The target is the molybdopterin synthase sulfur carrier subunit from the Terrabacteria group.

Target sequence: MATVLLPGSLLALFPGVGRRHEIEGDTVAAVLVELDRSVPGIRDRLVEAGPRLRPHINVFVDGEPANLATAVPPSAVIHVLPAVSGGR

Starting nanobody, numbered sequentially along the chain: QVQLQESGGGLVQAGGSLRLSCAASGFTISNYVSGWYRQAPGKEREFVAWILPDGDTFYADSVKGRFTISRDNAKNTVYLQMNSLKPEDTAVYYCARIDLGSPDREKYWGQGTQVTVSS

In silico complex, binder last:
Amino acid sequence: MATVLLPGSLLALFPGVGRRHEIEGDTVAAVLVELDRSVPGIRDRLVEAGPRLRPHINVFVDGEPANLATAVPPSAVIHVLPAVSGGR
Amino acid sequence: QVQLQESGGGLVQAGGSLRLSCAASGFTISNYVSGWYRQAPGKEREFVAWILPDGDTFYADSVKGRFTISRDNAKNTVYLQMNSLKPEDTAVYYCARIDLGSPDREKYWGQGTQVTVSS
Repeated sequence: MATVLLPGSLLALFPGVGRRHEIEGDTVAAVLVELDRSVPGIRDRLVEAGPRLRPHINVFVDGEPANLATAVPPSAVIHVLPAVSGGR
Repeated sequence: QVQLQESGGGLVQAGGSLRLSCAASGFTISNYVSGWYRQAPGKEREFVAWILPDGDTFYADSVKGRFTISRDNAKNTVYLQMNSLKPEDTAVYYCARIDLGSPDREKYWGQGTQVTVSS
């Protein structure tokens, strides 16, 4: 069971969805498929054809950069971060 | 030239507090993810906290509720307020800049500041 933490910018697109999710999966790809079952449509915002992460989406597993094939250990913490852009 | 300079480390008793500072030069910190990592003797460097350009923050579970990351854009400086310190927090703390807009997701590191928490 991994913990998935979502950024505020993504949560703005899914009213009522929380930041923290406990999700099963042994790879980043599998975790995002399972996350989509809980939050329909969220995977389309993160993953493009290939499949690969969309260019402006970054995923970290336990603080290190990851891709869809990256293994997800038990109790891993996964952060989804947007690409850097000047807010205001 | 990108530079990050940590300060504020030291020796503190368990239960105490410290505030680390990271002065940035050569770039504007609010345009990047800024963060803190730490490395204890014999362990790999681990994530502690991030602050995103829009002000959103993330913390490792081991420090959540005790540590607060913040930034002062006018001083181009990132802070880590560390409260309720434990001996397990003993490590060299590194300030980092992560460029999520680059293809490499490059990290830039400071030289580190030692935090030692005595029991």

All structures and effects on binding described here are computed, and none is measured.

## Round 1: N31->R

N31, in the binder's CDR1, only grazes target V84 and G86. Changing it to arginine is predicted to be neutral. R31 brushes target V84 and S85, so the longer side chain seems to find no firm partner near the target's C-terminus. The starting sequence remains the best design so far.

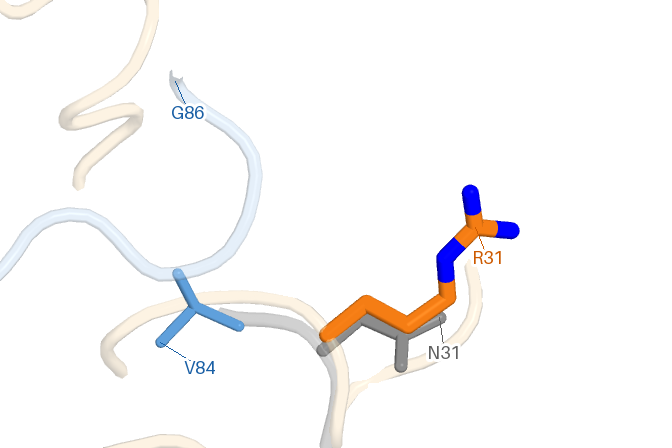
N31->R near target V84 and G86, with the old side chain in gray, the new one in orange and target residues in blue. The close-ups each come from a single predicted structure, whose polar contacts are dashed; some don't hold up in repeat predictions, and the text doesn't count them.

## Round 2: L52->I/P53->V/L100->V

In CDR2, L52 rests against target L81 and P82, and P53 against target V84. L100, in CDR3, contacts target N58, F60, L81 and A83. The variant is less likely to bind, by the model, and is dropped. No reliable pose emerges. The new residues are all hydrophobic but branch close to the backbone, so shape may be the problem, though no single change can be blamed.

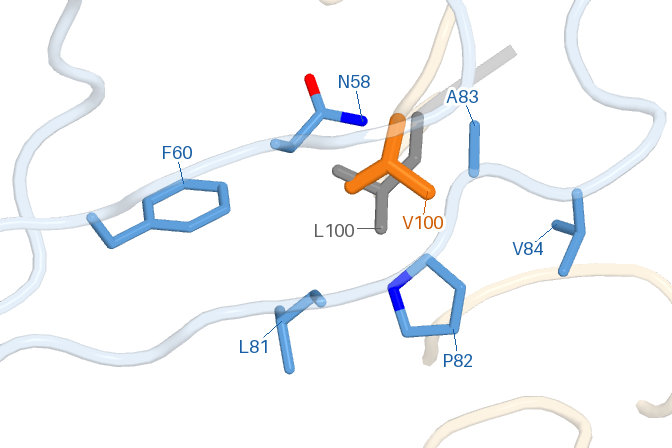
L100->V with target N58, F60 and L81 to V84.

## Round 3: L52->D/D104->G/R105->N

Binder L52 lies on target L81 and P82. In CDR3, D104 has no steady contact, while R105 hydrogen-bonds to target N58. The combination is predicted to be deleterious and is not kept. Its placement on the target is uncertain. A charge against nonpolar L81 and P82 is one plausible cost, and a more flexible CDR3 is another.

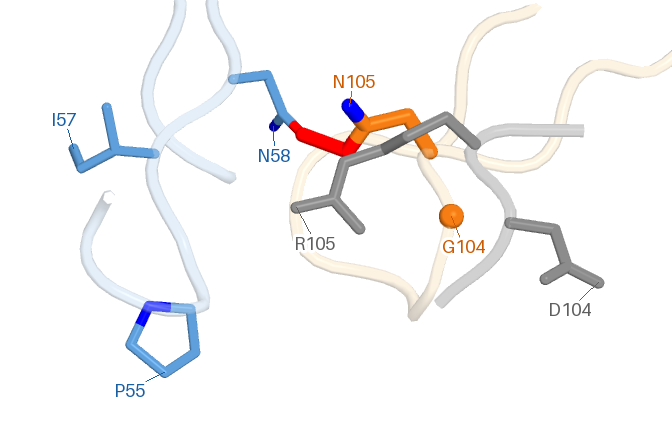
R105->N and D104->G with target P55, I57 and N58.

## Round 4: N31->G/D56->G/I98->Y

Binder N31 is peripheral, whereas D56 in CDR2 hydrogen-bonds to the backbone of target G8 and forms a salt bridge with target R19. I98, in CDR3, leans on target F60. By the model, this variant is less likely to bind, and it is set aside. There is no dependable structure, but glycine cannot replace the aspartate's side-chain bonds, and tyrosine may crowd F60.

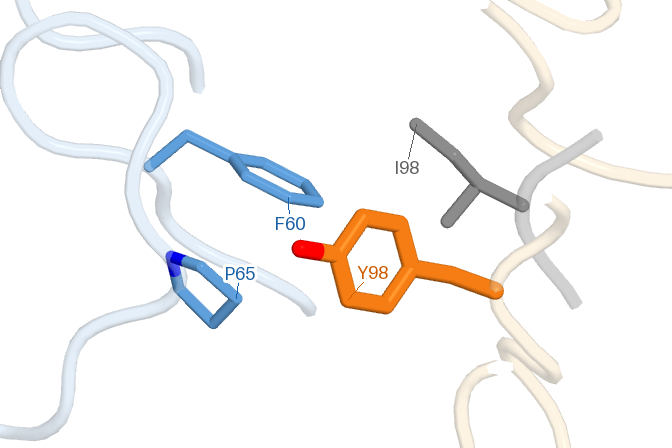
I98->Y beside target F60 and P65.

## Round 5: T57->D/I98->R

T57, in CDR2, lightly touches target R19, and binder I98 sits against target F60. The pair is predicted to be deleterious, so the starting design stays. The new contacts cannot be assigned. Aspartate near R19 might look attractive, but any gain could be outweighed by replacing a compact hydrophobic partner of F60 with a long, charged one.

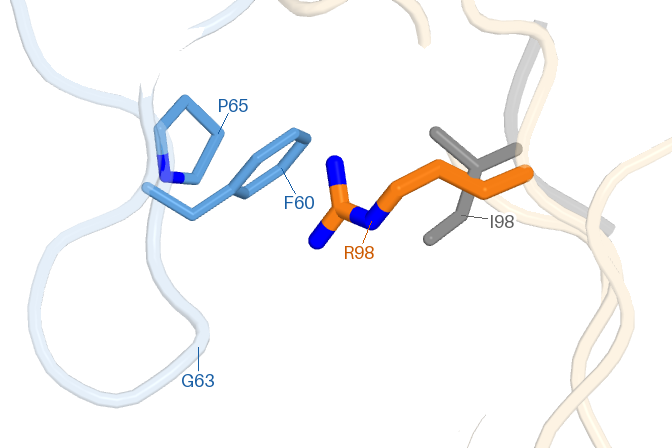
I98->R with target F60, G63 and P65.

## Round 6: F58->N

The ring of F58, in CDR2, nestles among target L5, L6, P7, R19, H79 and L81. With asparagine there, the nanobody is less likely to bind, by the model, and F58 is retained. The variant has no well-defined pose. A small polar amide probably cannot cover this broad, largely nonpolar patch as the ring does.

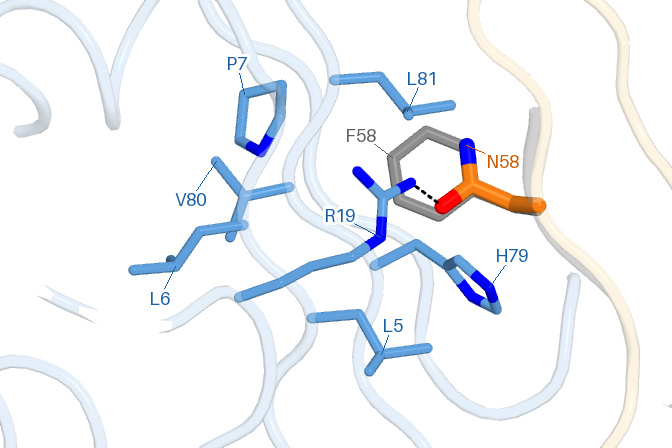
F58->N among target L5, L6, P7, R19, H79 and L81.

## Round 7: P53->N

Binder P53 contacts target V84 from the CDR2 loop. Asparagine is predicted to be deleterious here and is not carried forward. The complex is too uncertain to show new contacts, which leaves the reason unclear.

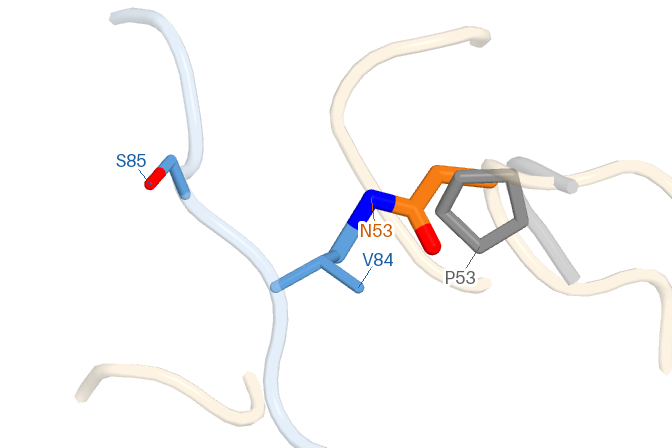
P53->N beside target V84 and S85.

## Round 8: N31->R/P53->D

Both binder positions face the target's tail, with N31 skimming V84 and G86 and P53 resting on V84. Together the changes are predicted to be beneficial, and this becomes the best design so far. R31 brushes target V84, S85 and G86, and D53 keeps the V84 contact. Since N31->R alone is neutral, the gain probably depends on D53, by itself or together with R31. The nearly unchanged contacts do not explain it.

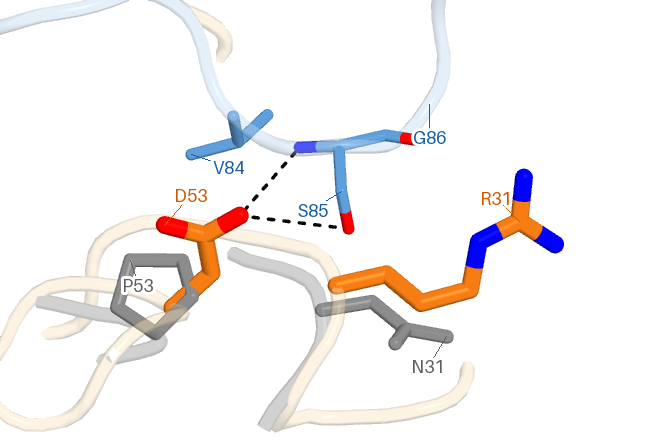
P53->D and N31->R with target V84, S85 and G86.

## Round 9: T57->A

Binder T57 makes only a glancing contact with target R19. The alanine variant is far less likely to bind, by the model, and threonine stays. No trustworthy pose is found, and so slight a contact hardly accounts for the loss. Threonine favors extended backbone, so it may help hold its binder neighbors D56 and F58 in place.

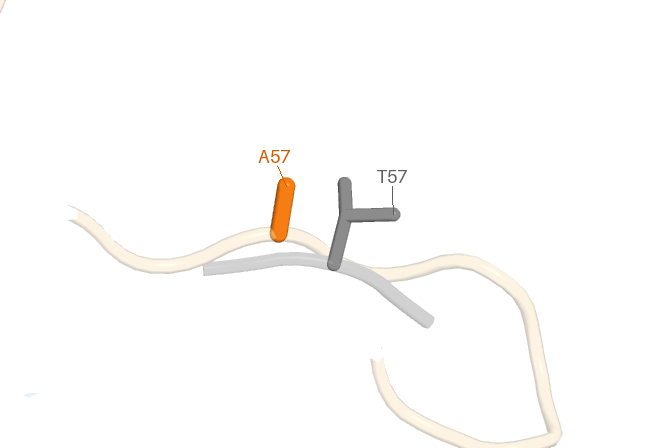
T57->A, with no target residue close enough to be drawn.

## Round 10: K107->R

K107, in CDR3, forms a salt bridge with target E64. Arginine is predicted to be strongly beneficial, and it joins R31 and D53 in the best design so far. R107 keeps the salt bridge, adds a hydrogen bond to the backbone of target G63 and lies against target P65. Its flat guanidinium group can donate hydrogen bonds over a wider span than lysine's amine, which probably lets it engage more of this loop with the same charge.

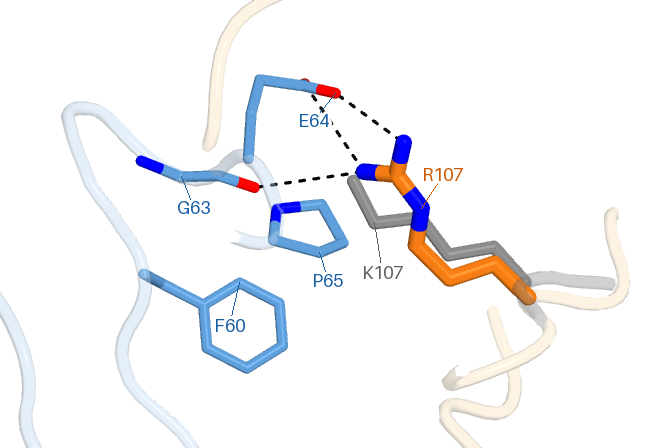
K107->R with target F60, G63, E64 and P65.

## Round 11: R31->F/F58->V/L100->W

Binder R31 grazes target V84, and F58 covers the patch around target L5 and H79. Binder L100 touches target N58, F60, L81 and A83, and its backbone now hydrogen-bonds to N58. The prediction for this set is strongly deleterious, and it is discarded. With no reliable pose, the cause is uncertain: valine may underfill the F58 site, and tryptophan may overfill the leucine's.

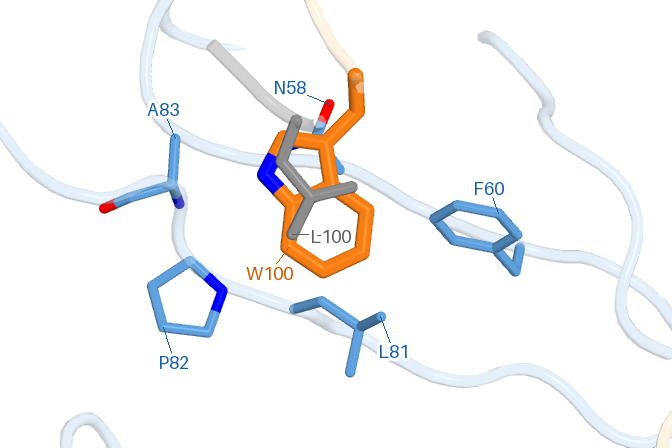
L100->W laid onto the earlier design's pose, with target N58, F60, L81, P82 and A83.

## Round 12: W50->L/F58->T

W50, in CDR2, spans target F60, G63, H79 and L81, and binder F58 shares H79 and L81 while reaching toward target L5. Replacing both makes the design far less likely to bind, by the model, so both rings stay. The variant cannot be placed with confidence. The smaller side chains probably leave much of the face of the target's strands uncovered.

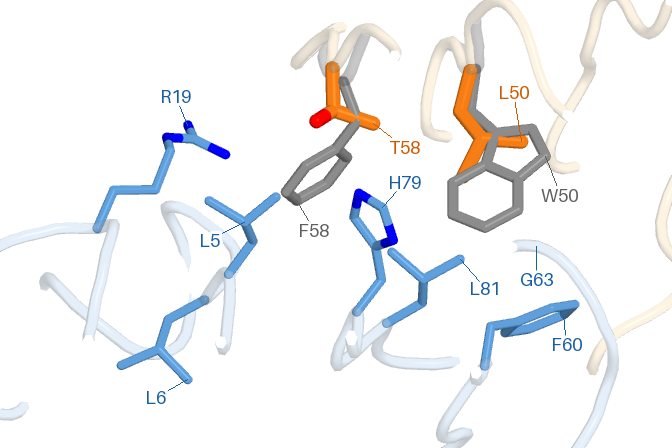
F58->T and W50->L laid onto the earlier design's pose, with target L5, L6, R19, F60, G63, H79 and L81.

## Round 13: Y32->R/D99->E

Neither Y32 in CDR1 nor D99 in CDR3 touches the target consistently. The double change is predicted to be deleterious and is dropped. R32 and E99 also lack steady contacts, although binder R105 gains a hydrogen bond to the backbone of target I57. The contacts do not account for the decline, which might come from altered support for the binder's loops.

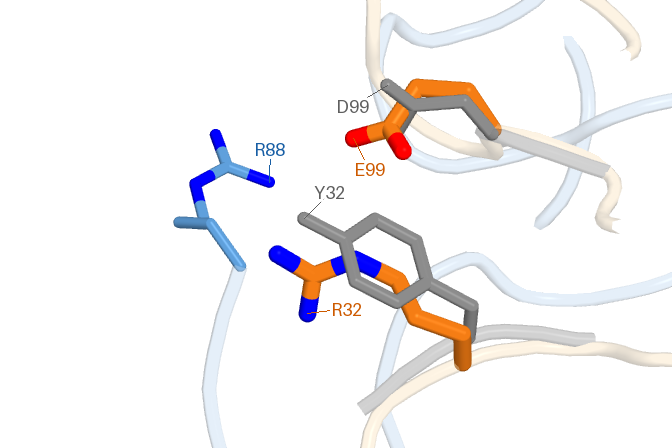
Y32->R and D99->E with target R88.

## Round 14: Y32->E/W50->L

Binder Y32 has no regular partner on the target, while W50 lies across target F60, G63, H79 and L81. The model rates this variant far less likely to bind, and it is not kept. Its pose is unresolved. W50->L is shared with round 12, which suggests that the broad indole ring matters, though neither round tests that change alone.

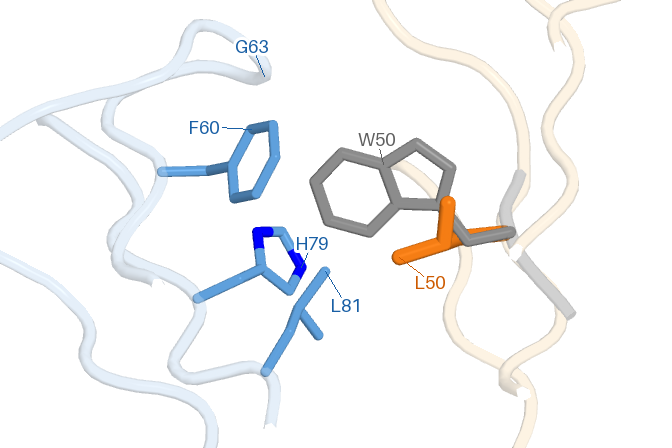
W50->L laid onto the earlier design's pose, with target F60, G63, H79 and L81.

## Round 15: W50->M/D56->Y

Binder W50 covers the surface around target F60 and H79, and D56 bonds to target R19 and the G8 backbone. These changes are predicted to be strongly deleterious, and the best design so far stands. No clear binding mode appears. Methionine lacks the flat indole face and tyrosine lacks the negative charge, so either or both could be responsible.

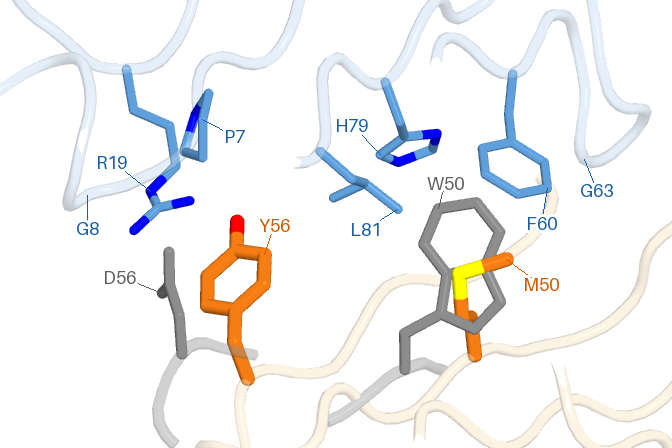
W50->M and D56->Y with target P7, G8, R19, F60, G63, H79 and L81.

## Round 16: Y32->H/F58->S/R105->Y

Binder Y32 makes no lasting contact, and F58 fills the patch around target L5 and H79. Binder R105 now rests on target N58 and hydrogen-bonds to the backbone of target A66. The result is far less likely to bind, by the model, and is set aside.

The nanobody shifts on the target. H32 meets target G86 and G87, S58 hydrogen-bonds to target H79, and Y105 hydrogen-bonds to target N58 while touching F60 and P65. In the framework, Y37 gains packing against target G63, and F47 against target D62 and V77. However, binder D53 leaves target V84, D56 loses its bond to target G8, and D61 loses its salt bridge with target R20. The new contacts apparently cannot make up for these losses and the missing ring.

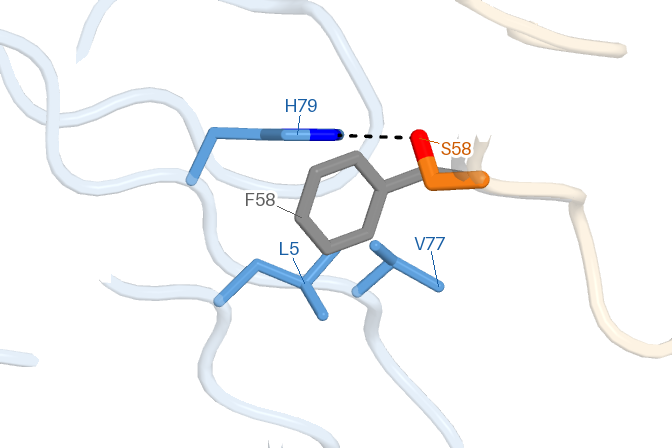
F58->S with target L5, V77 and H79, the old binder laid onto the new pose.

## Round 17: F58->K

Binder F58 contacts target L5, L6, P7, R19, H79 and L81. Lysine in its place is predicted to be strongly deleterious and is not adopted. The model offers no dependable pose. Lysine's flexible chain is probably a poor substitute for the ring, and it would bring a positive charge among leucines and close to target R19.

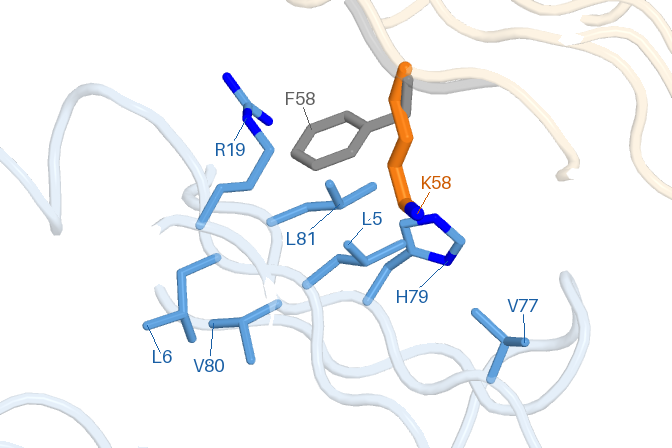
F58->K laid onto the earlier design's pose, with target L5, L6, R19, H79 and L81.

## Round 18: W50->G/D56->S/F58->N

Binder W50 and F58 both lie on target H79 and L81, and D56 links CDR2 to target G8 and R19. With all three replaced, the nanobody is far less likely to bind, by the model, and the changes are dropped. No placement is reliable, plausibly because CDR2 loses its main packing surface and its salt bridge at once.

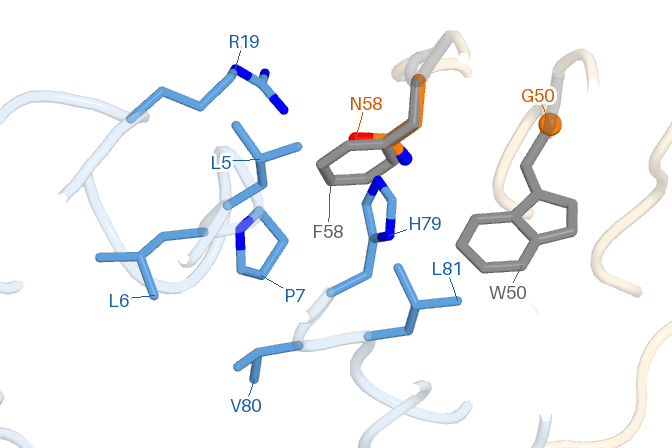
F58->N and W50->G laid onto the earlier design's pose, with target L5, L6, P7, R19, H79 and L81.

## Round 19: R31->Y/D53->P/R105->A

Binder R31 skims target V84, and D53 rests against it. Binder R105 touches target N58 and bonds to the backbone of target A66. The set is predicted to be beneficial and becomes the best design so far.

Neither Y31 nor the restored P53 has a steady contact. A105 sits against target F60 and P65, and the backbones of binder G101 and S102 gain hydrogen bonds to target N58. A small side chain at 105 may let CDR3 settle closer, but the three changes come together, so none can take the credit alone.

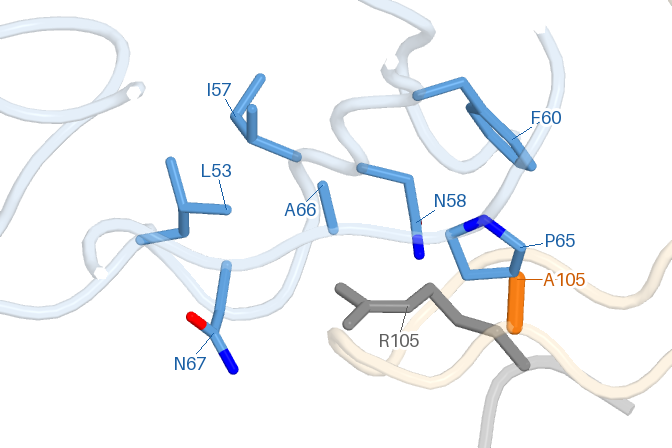
R105->A with target I57, N58, F60, P65 and A66.

## The resulting design

The round 19 variant is the best overall. It differs from the start by N31->Y/R105->A/K107->R and is far more likely to bind, by the model, with a confidently predicted interface.

Final sequence: QVQLQESGGGLVQAGGSLRLSCAASGFTISYYVSGWYRQAPGKEREFVAWILPDGDTFYADSVKGRFTISRDNAKNTVYLQMNSLKPEDTAVYYCARIDLGSPDAERYWGQGTQVTVSS

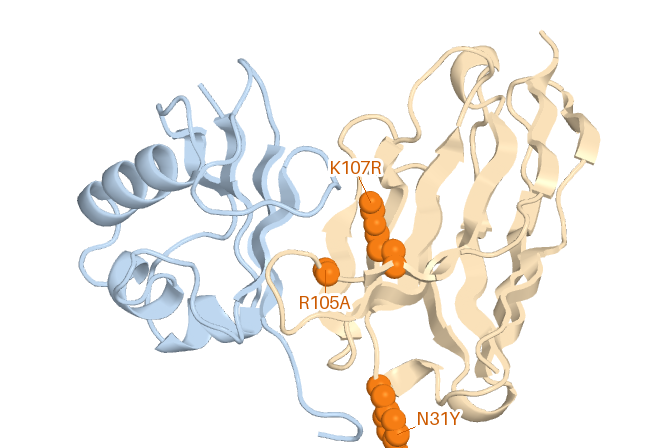
The whole final complex, with the target in pale blue, the binder in pale orange and the side chains that differ from the start as orange spheres.

## What the predictions favor

The predictions favor broad aromatic side chains over the target's strands. Binder F58 covers the patch formed by target L5, L6, P7, R19, H79 and L81, and binder W50 extends that cover to target F60 and G63. Single changes support F58, while the case for W50 rests on combinations. Binder F47, L52, I98 and L100 supply the surrounding hydrophobic contacts.

Around this core, the favored polar groups match specific partners. Binder D56 pairs with target R19 and the G8 backbone. Arginine at binder 107, the clearest single predicted gain, engages target G63, E64 and P65. Framework Y37 bonds to the target G63 backbone and framework D61 pairs with target R20, though neither is varied. Alanine at binder 105 accompanies a CDR3 whose backbone bonds to target N58. Binder 31 and 53 end without steady contacts and offer no simple rule.

The predictions argue against small, polar or charged replacements for binder F58, and against combinations that shrink W50, remove the charge of D56 or disturb the surrounding hydrophobic residues. They also favor keeping binder T57, a reminder that a residue can matter even when it hardly reaches the target.